A patch of protein surface that mixes lysines and acidic side chains with a proline and aromatic rings poses an awkward chemical problem. A binder has to cover the nonpolar parts while replacing the hydrogen bonds that the polar parts give up when water leaves. Here the patch belonged to the large ribosomal subunit protein bL17 from Actinomycetota, and the binder was a nanobody. Every structure and every effect on binding below is a model's prediction, at best a reasonable guess, and nothing was measured.

The target sequence was: MVIPKKGRRFGGSSSKQKAIMRNLVVSLFENGKIKTTLPKAKYLRSFVDKLITMAKKDNLAARRNCIRLLGNTKAVQKLFNKIAPGMYERSSGFTRIVKYKNRSGDGAELVIMELLVK

The starting nanobody, numbered sequentially rather than by an antibody scheme, was: QVQLQESGGGLVQAGGSLRLSCAASGTTFSINSMGWYRQAPGKERELVAGIYSSGTTFYADSVKSRFTISRDNAKNTVYLQMNSLKPEDTAVYYCAAKLSPNLRRPYWGQGTQVTVSS

Modelled complex:
């Protein structure tokens, strides 16, 4: 999935926003959880849900699409070989977002976003 | 409508082996995944093993290294090789098929009894 035409944008250009999103998703898949702002976590959830759904199809086209979207073959391998199978019985709700604290200065709500992998 | 026919169940002594088969018919659509569930008396049905159309497999922890799932896509058939059987493996084994990755209710077979005597 690419950056939606409608909704919240983060950072500057469309290319920078895609890079920010990619890096956060790669980190989520590698570590199982990330710390980020609530707006970023909400934005990422739909993208992550689509990636996991594609990985559950587990065909060549889905793998190519995930590689194109993430730009990280190792993360895609983990998504297809570990994460999606670990969520085989889940039909939705692949992530949890939990309030962590508020950032000083601007007061941004910081959250932990976690994969619900068994 | 998808129909699933299991075979290969029976009575076996602990330490023995059985091979279950499940053939799917009645669909022109590709089957996204097939798998095996089991239900012991008084317990909930639980996932044992699954396989995607790509060949990627996954297993419940209780059967890892003892059970092997495989498939023949040309025949729409999935197999479960069960080795080193224990009395705790006694259950009705059900074949399941999902036509799509997030299908909440898979298609079910009628089940085949596996009984492991001590």
């Amino acid at each position: 999935m690419v950056i939606p035409k409608k909704g919240r944008r983060f950072g500057g250009s469309s290319s920078k926003q895609k890079a920010i999103m990619r890096n956060l998703v790669v980190s989520l898949f590698e570590n199982g959880k990330i710390k980020t702002t609530l707006p970023k976590a909400k934005y990422l959830r739909s993208f992550v849900d689509k990636l996991i759904t594609m990985a559950k199809k587990d065909n060549l086209a889905a793998r190519r699409n995930c590689i194109r979207l993430l730009g990280n073959t190792k993360a895609v391998q983990k998504l297809f070989n570990k994460i999606a199978p670990g969520m085989y019985e889940r039909s939705s709700g692949f992530t949890r977002i939990v309030k962590y604290k508020n950032r000083s200065g601007d007061g941004a709500e910081l959250v932990i976003m976690e994969l619900l992998v068994k | 409508q998808v129909q699933l026919q299991e075979s290969g169940g029976g009575l076996v002594q602990a330490g023995g082996s059985l091979r279950l088969s499940c053939a799917a018919s009645g669909t022109t659509f590709s089957i996204n995944s097939m798998g095996w569930y089991r239900q012991a008396p008084g317990k909930e049905r639980e996932l044992v093993a699954g396989i995607y159309s790509s060949g990627t497999t996954f297993y419940a922890d209780s059967v890892k290294s003892r059970f092997t799932i495989s498939r023949d896509n040309a025949k729409n058939t999935v197999y479960l090789q069960m080795n080193s059987l224990k009395p705790e493996d006694t259950a009705v084994y059900y074949c399941a098929a999902k036509l799509s990755p997030n299908l909440r209710r898979p298609y079910w077979g009628q089940g085949t009894q596996v009984t492991v005597s001590s």

The site included the target's helical residues K56, K57, F80, N81 and P85 and its loop residues D58, Y88, E89 and S91. In the starting model, the nanobody's S33, L47, Y52, F58 and K98 gathered around target Y88. Its S54 and T56 hydrogen-bonded to target D58, while N32, P101 and N102 met the stretch around target K56. Each step was made on the current lead, meaning the best design so far, and compared with it.

The first step, Y52L in the nanobody's CDR2, ranked worse. The tyrosine had rested against target K56, D58 and Y88, and with leucine the model could not settle on a placement for the nanobody. Leucine is shorter and has neither a flat ring nor a hydroxyl, so it may have covered these residues less well in this setting. The starting design remained the lead.

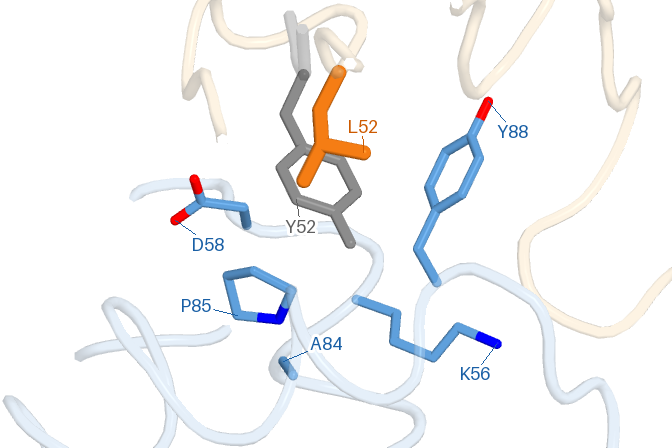
Y52L is shown near target K56, D58, A84, P85 and Y88, with the old side chain gray, the new one orange and the target's residues blue. The close-ups each come from a single predicted structure, whose polar contacts are dashed; the text counts only contacts that most of the models share.

With N102L in CDR3, predicted binding was about unchanged. The asparagine had hydrogen-bonded to target T53 and K56 and lain against S91, whereas leucine only grazed T53 and S91. The nanobody's Y52 also lost touch with target K56. Since a side chain unable to form hydrogen bonds did about as well, those bonds probably added little, as often happens when water can supply equivalent partners. The replacement was not kept.

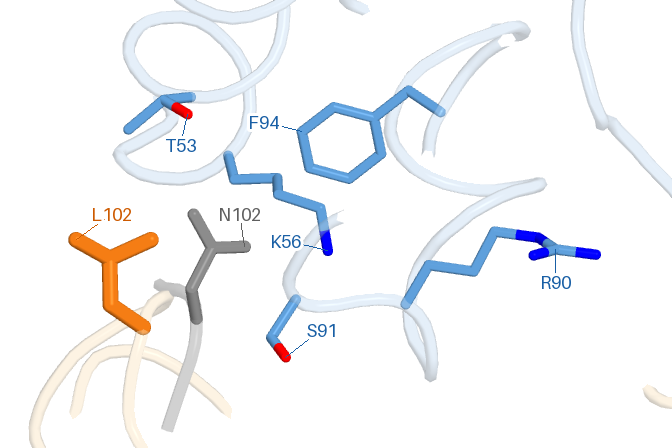
N102L is shown with target T53, K56, R90, S91 and F94.

Combining Y52R in CDR2 with K98R and N102L in CDR3 was expected to reduce affinity. No reliable arrangement of the complex emerged. The lysine had hydrogen-bonded to the backbone of target Y88 and lain along that residue, a fit that arginine's broader tip might not reproduce. Arginine at 52 could in principle pair with target D58, but would also bring positive charge near K56. N102L had been neutral alone, which cast suspicion on the arginines without separating them. The lead stayed as it was.

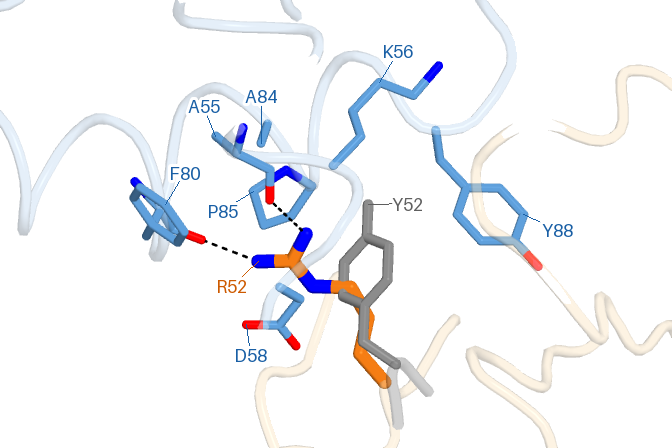
Y52R is shown with target A55, K56, D58, F80, A84, P85 and Y88.

S33M, in CDR1, gave a far lower predicted affinity. The serine had sat against target Y88 and hydrogen-bonded to it, while the methionine variant had no well-defined binding position. A small hydroxyl side chain suits close quarters beside a tyrosine, and methionine probably both removed the bond and crowded the ring. Serine was retained.

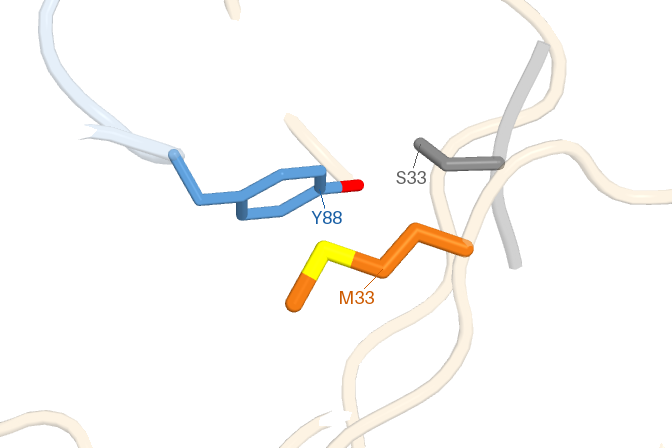
S33M is shown beside target Y88.

The next step paired M34T in CDR1 with F58M in CDR2, and predicted binding was improved. Methionine at 58 touched target P85 and Y88, just as phenylalanine had. Position 34 had made no consistent contact before, but now its backbone hydrogen-bonded to target Y88, as did that of the neighboring G35. The nanobody's Y37 gained a hydrogen bond to target E89, and K98 formed a salt bridge with the same glutamate.

Because the new bond at 34 came from the backbone, threonine may have acted by adjusting how this segment sat against the target. Neither replacement was tested alone, however, and both were carried into the new lead.

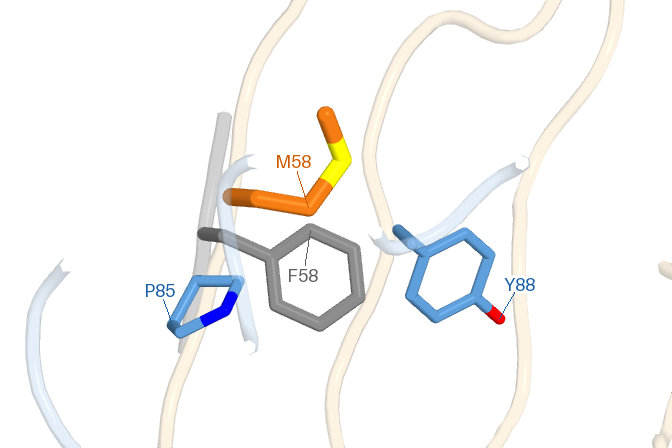
F58M is shown with target P85 and Y88.

Y52L together with S100Q in CDR3 was expected to make a much weaker binder. In the current lead, Y52 lay against target K56, P85 and Y88 and hydrogen-bonded to the backbone of A84, while S100 had no regular partner. The variant could not be placed with any certainty. Leucine's inability to keep the bond to A84 was one plausible cause, though glutamine's share was unknown. The pair was set aside.

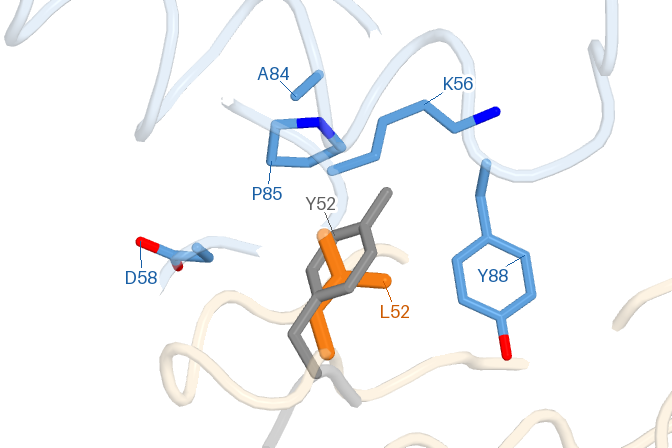
Y52L, from the variant laid onto the earlier design's pose, is shown with target K56, D58, A84, P85 and Y88.

Predicted affinity was also far lower for Y52W in CDR2 with N102H in CDR3. The model found no dependable way to seat this variant. Tryptophan is aromatic, but it is wider than tyrosine and holds its hydrogen-bond donor elsewhere, so it may not have reached target A84. Histidine put a ring where asparagine had bonded to target T53 and K56. Either could have been responsible, and neither was kept.

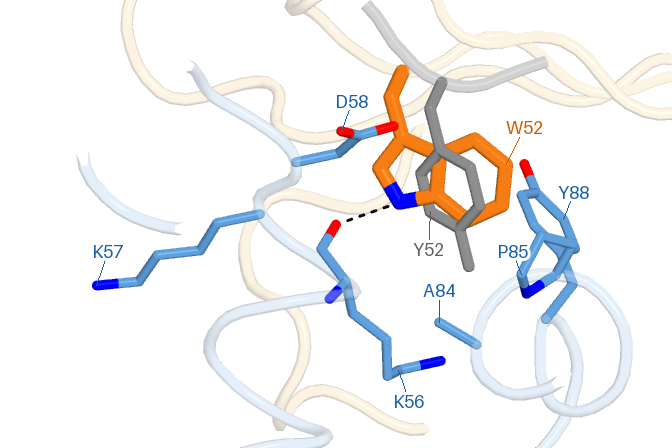
Y52W is shown with target K56, K57, D58, A84, P85 and Y88.

Y52L by itself, now on the lead carrying T34 and M58, ranked far worse. The placement again became uncertain, showing that leucine could cause the loss without Q100. With the surrounding loops as they stood, the nanobody seemed to depend on tyrosine's reach across target K56, P85 and Y88 and on its bond to A84. The lead did not change.

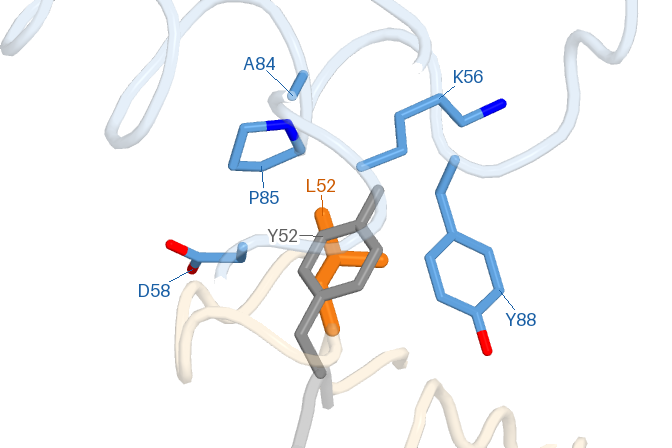
The single replacement Y52L, laid onto the earlier design's pose, is shown with target K56, D58, A84, P85 and Y88.

Making N32I in CDR1 reduced predicted binding. Asparagine had hydrogen-bonded to the backbone of target K56, a residue that isoleucine merely brushed. Farther away, the nanobody's Y37 lost its hold on target E89, and K98 no longer lay against Y88. An exposed backbone group needs a polar partner, and removing this one apparently loosened the fit across the site. Asparagine stayed.

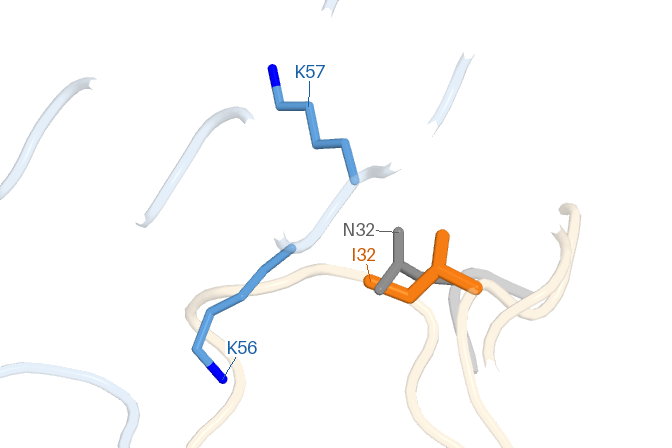
N32I is shown with target K56 and K57.

The replacement K98Q, in CDR3, was expected to reduce affinity sharply. Lysine had done three jobs, lying against target Y88, hydrogen-bonding to its backbone and forming a salt bridge with E89. Glutamine can donate hydrogen bonds, but it is shorter and uncharged, and the modelled complex lost its definition. Length and charge may both have mattered, and the lysine was retained.

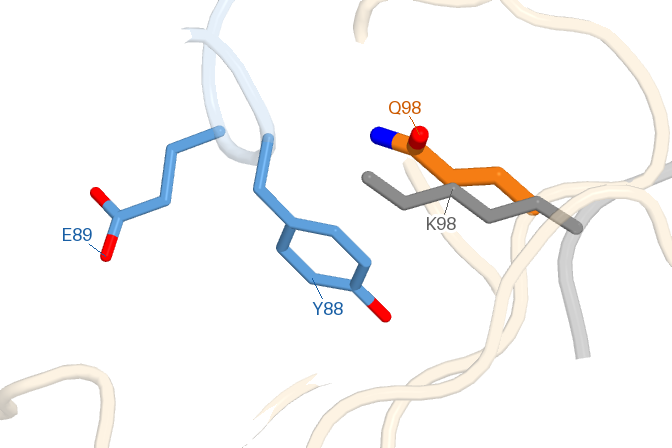
K98Q is shown with target Y88 and E89.

G35I, at the end of CDR1, likewise ranked far worse. The glycine's backbone had hydrogen-bonded to target Y88, and the isoleucine variant yielded no trustworthy placement. Having no side chain, glycine lets a partner come right up to the main chain, and a branched hydrocarbon probably took the space that Y88 needed. This replacement was dropped.

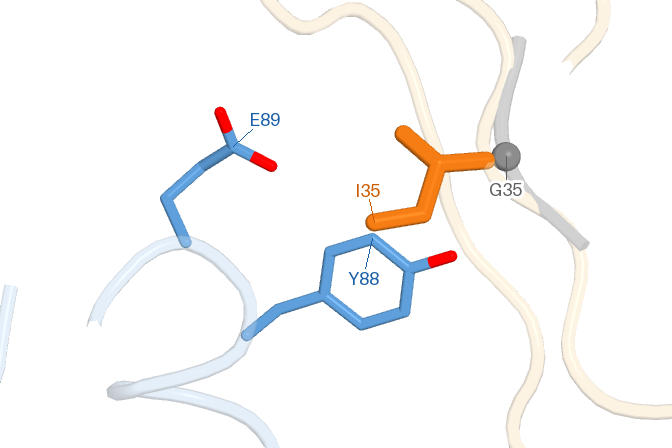
G35I, laid onto the earlier design's pose, is shown with target Y88 and E89.

For Y52L in CDR2 combined with S100Q and P101S in CDR3, predicted affinity was higher. Leucine lay against target D58 and Y88, giving up tyrosine's contacts with K56, A84 and P85. Q100 hydrogen-bonded to the backbone of target K57, while S101 made no lasting contact where proline had touched K56 and K57. The nanobody's N32 gained a bond to the backbone of K57, S53 bonded to the backbone of D58, and S54 bonded to D58 through its own backbone. In exchange, T34 and G35 lost their backbone bonds to Y88, and S54 no longer nestled against D58.

This variant differed from the earlier Y52L and S100Q pair only by P101S, so that replacement made the difference in this background. Proline restricts the backbone, and removing it may have let CDR3 and the neighboring loops settle around target K57 and D58 in a way that suited leucine. Whether P101S would have helped alone was not tested. All three replacements entered the lead.

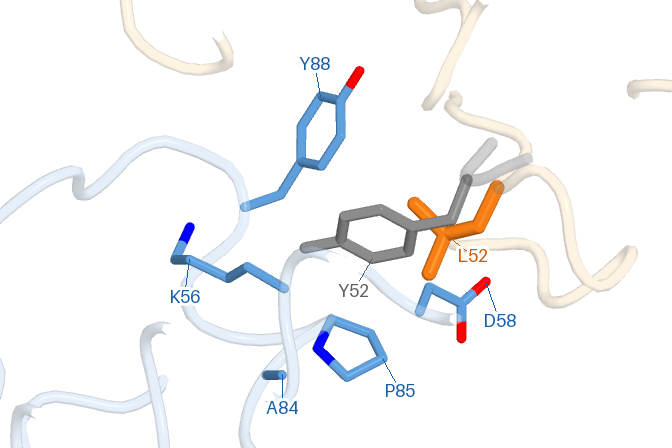
Y52L, from the triple replacement, is shown with target K56, D58, A84, P85 and Y88.

M58F, which restored the original CDR2 residue, was expected to enhance affinity. Methionine had by now been touching only target Y88, whereas phenylalanine reached both Y88 and P85. A flat, rigid ring is a good partner for proline and tyrosine, and it may have covered surface left open when Y52 became leucine. The result also hinted that M34T had driven the earlier paired gain, although the background had since changed. This design became the lead.

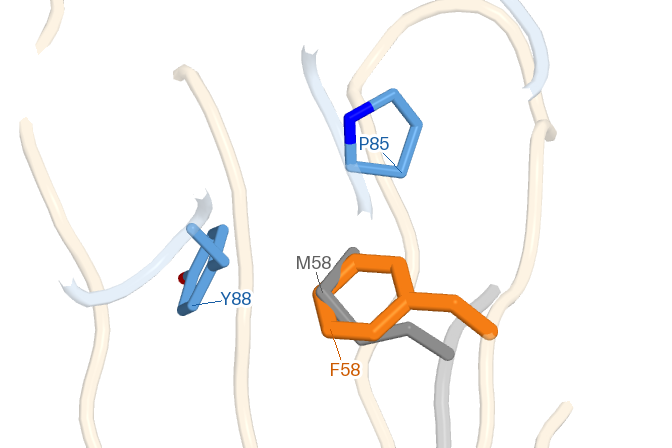
M58F is shown with target P85 and Y88.

A step that brought together S33N in CDR1, F58L in CDR2 and R104S in CDR3 left predicted binding greatly reduced. S33 had bonded to target Y88, F58 had covered P85 and Y88, and R104 had lain against S91. The model could not position the variant convincingly. A larger residue at 33, the loss of the ring at 58 and a shorter side chain at 104 were all plausible causes, and none was adopted.

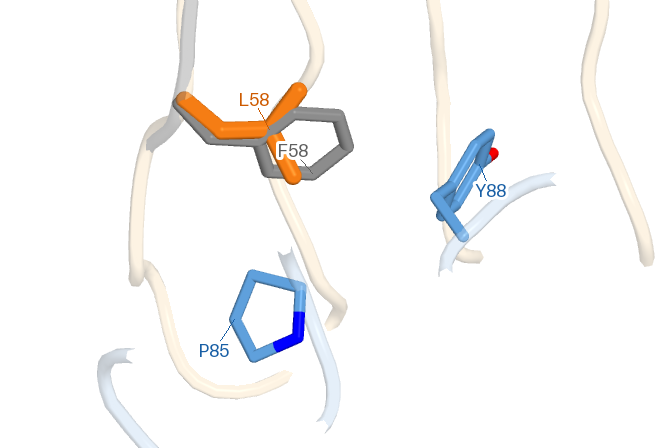
F58L, laid onto the earlier design's pose, is shown with target P85 and Y88.

With L103D in CDR3, the nanobody was expected to be a far weaker binder. Leucine had leaned on target K56, and with aspartate no clear binding arrangement remained. An acid beside a lysine can look attractive, but much of lysine's side chain is hydrocarbon. Aspartate probably lost that nonpolar contact and was costly to strip of water. Leucine was kept.

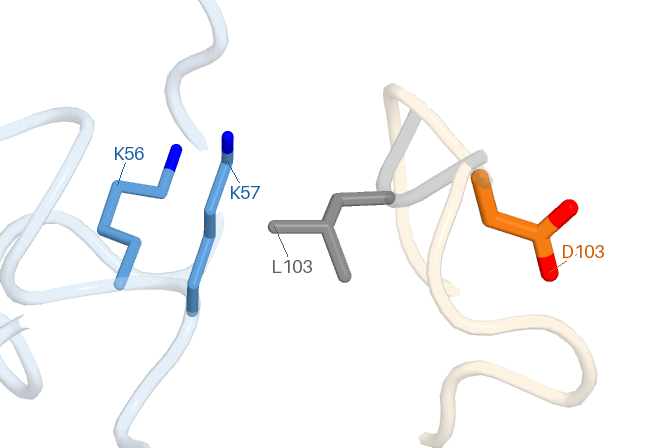
L103D is shown with target K56 and K57.

T56Y in CDR2 with K98H in CDR3 ranked far worse. The nanobody's T56 had only skimmed target F80, N81 and P85, while K98 still lay against Y88 and bonded to its backbone. The variant's placement was unresolved. Histidine, short and mostly neutral, may have missed the lysine's contacts, in keeping with the K98Q result, but crowding by the new tyrosine could not be excluded. The lead was unchanged.

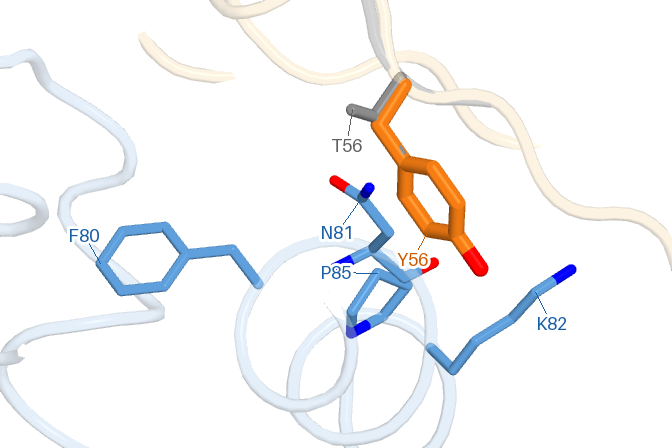
T56Y, laid onto the earlier design's pose, is shown with target F80, N81, K82 and P85.

The best design overall was therefore the lead obtained with M58F, which differed from the start by M34T, Y52L, S100Q and P101S. It ranked far better than the starting nanobody, although the model was only moderately confident of its interface.

Its sequence was: QVQLQESGGGLVQAGGSLRLSCAASGTTFSINSTGWYRQAPGKERELVAGILSSGTTFYADSVKSRFTISRDNAKNTVYLQMNSLKPEDTAVYYCAAKLQSNLRRPYWGQGTQVTVSS

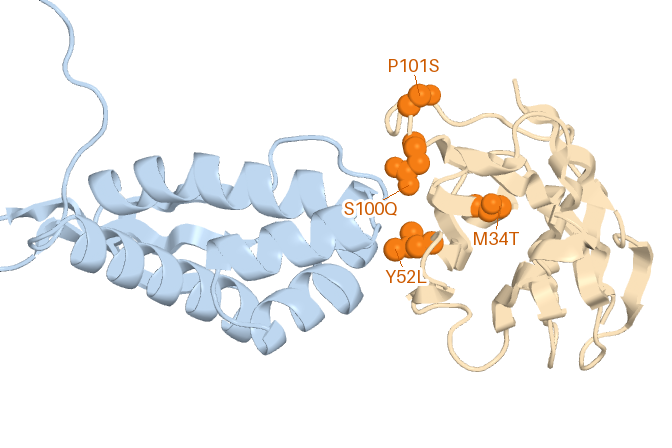
The whole final complex is shown with the target pale blue, the binder pale orange and the side chains that differ from the start as orange spheres.

The predictions favored a binder that enclosed target Y88, with a small hydroxyl side chain at 33, glycine at 35, an aromatic ring at 58 that also covered P85, and a lysine at 98 that reached the target's backbone. Framework residues Y37 and L47 lay against the adjacent E89. Along target K56 to D58, they favored neutral polar partners for the backbone, supplied by the nanobody's N32, S53 and Q100, with S54 bonding to D58 and a nonpolar residue at 103 against K56. Position 52 depended on its surroundings, with tyrosine preferred while P101 was present and leucine succeeding only alongside Q100 and S101.

The changes to avoid, by these predictions, were added bulk at 33 or 35, a hydrophobic residue at 32, an acid at 103 and the loss of lysine at 98.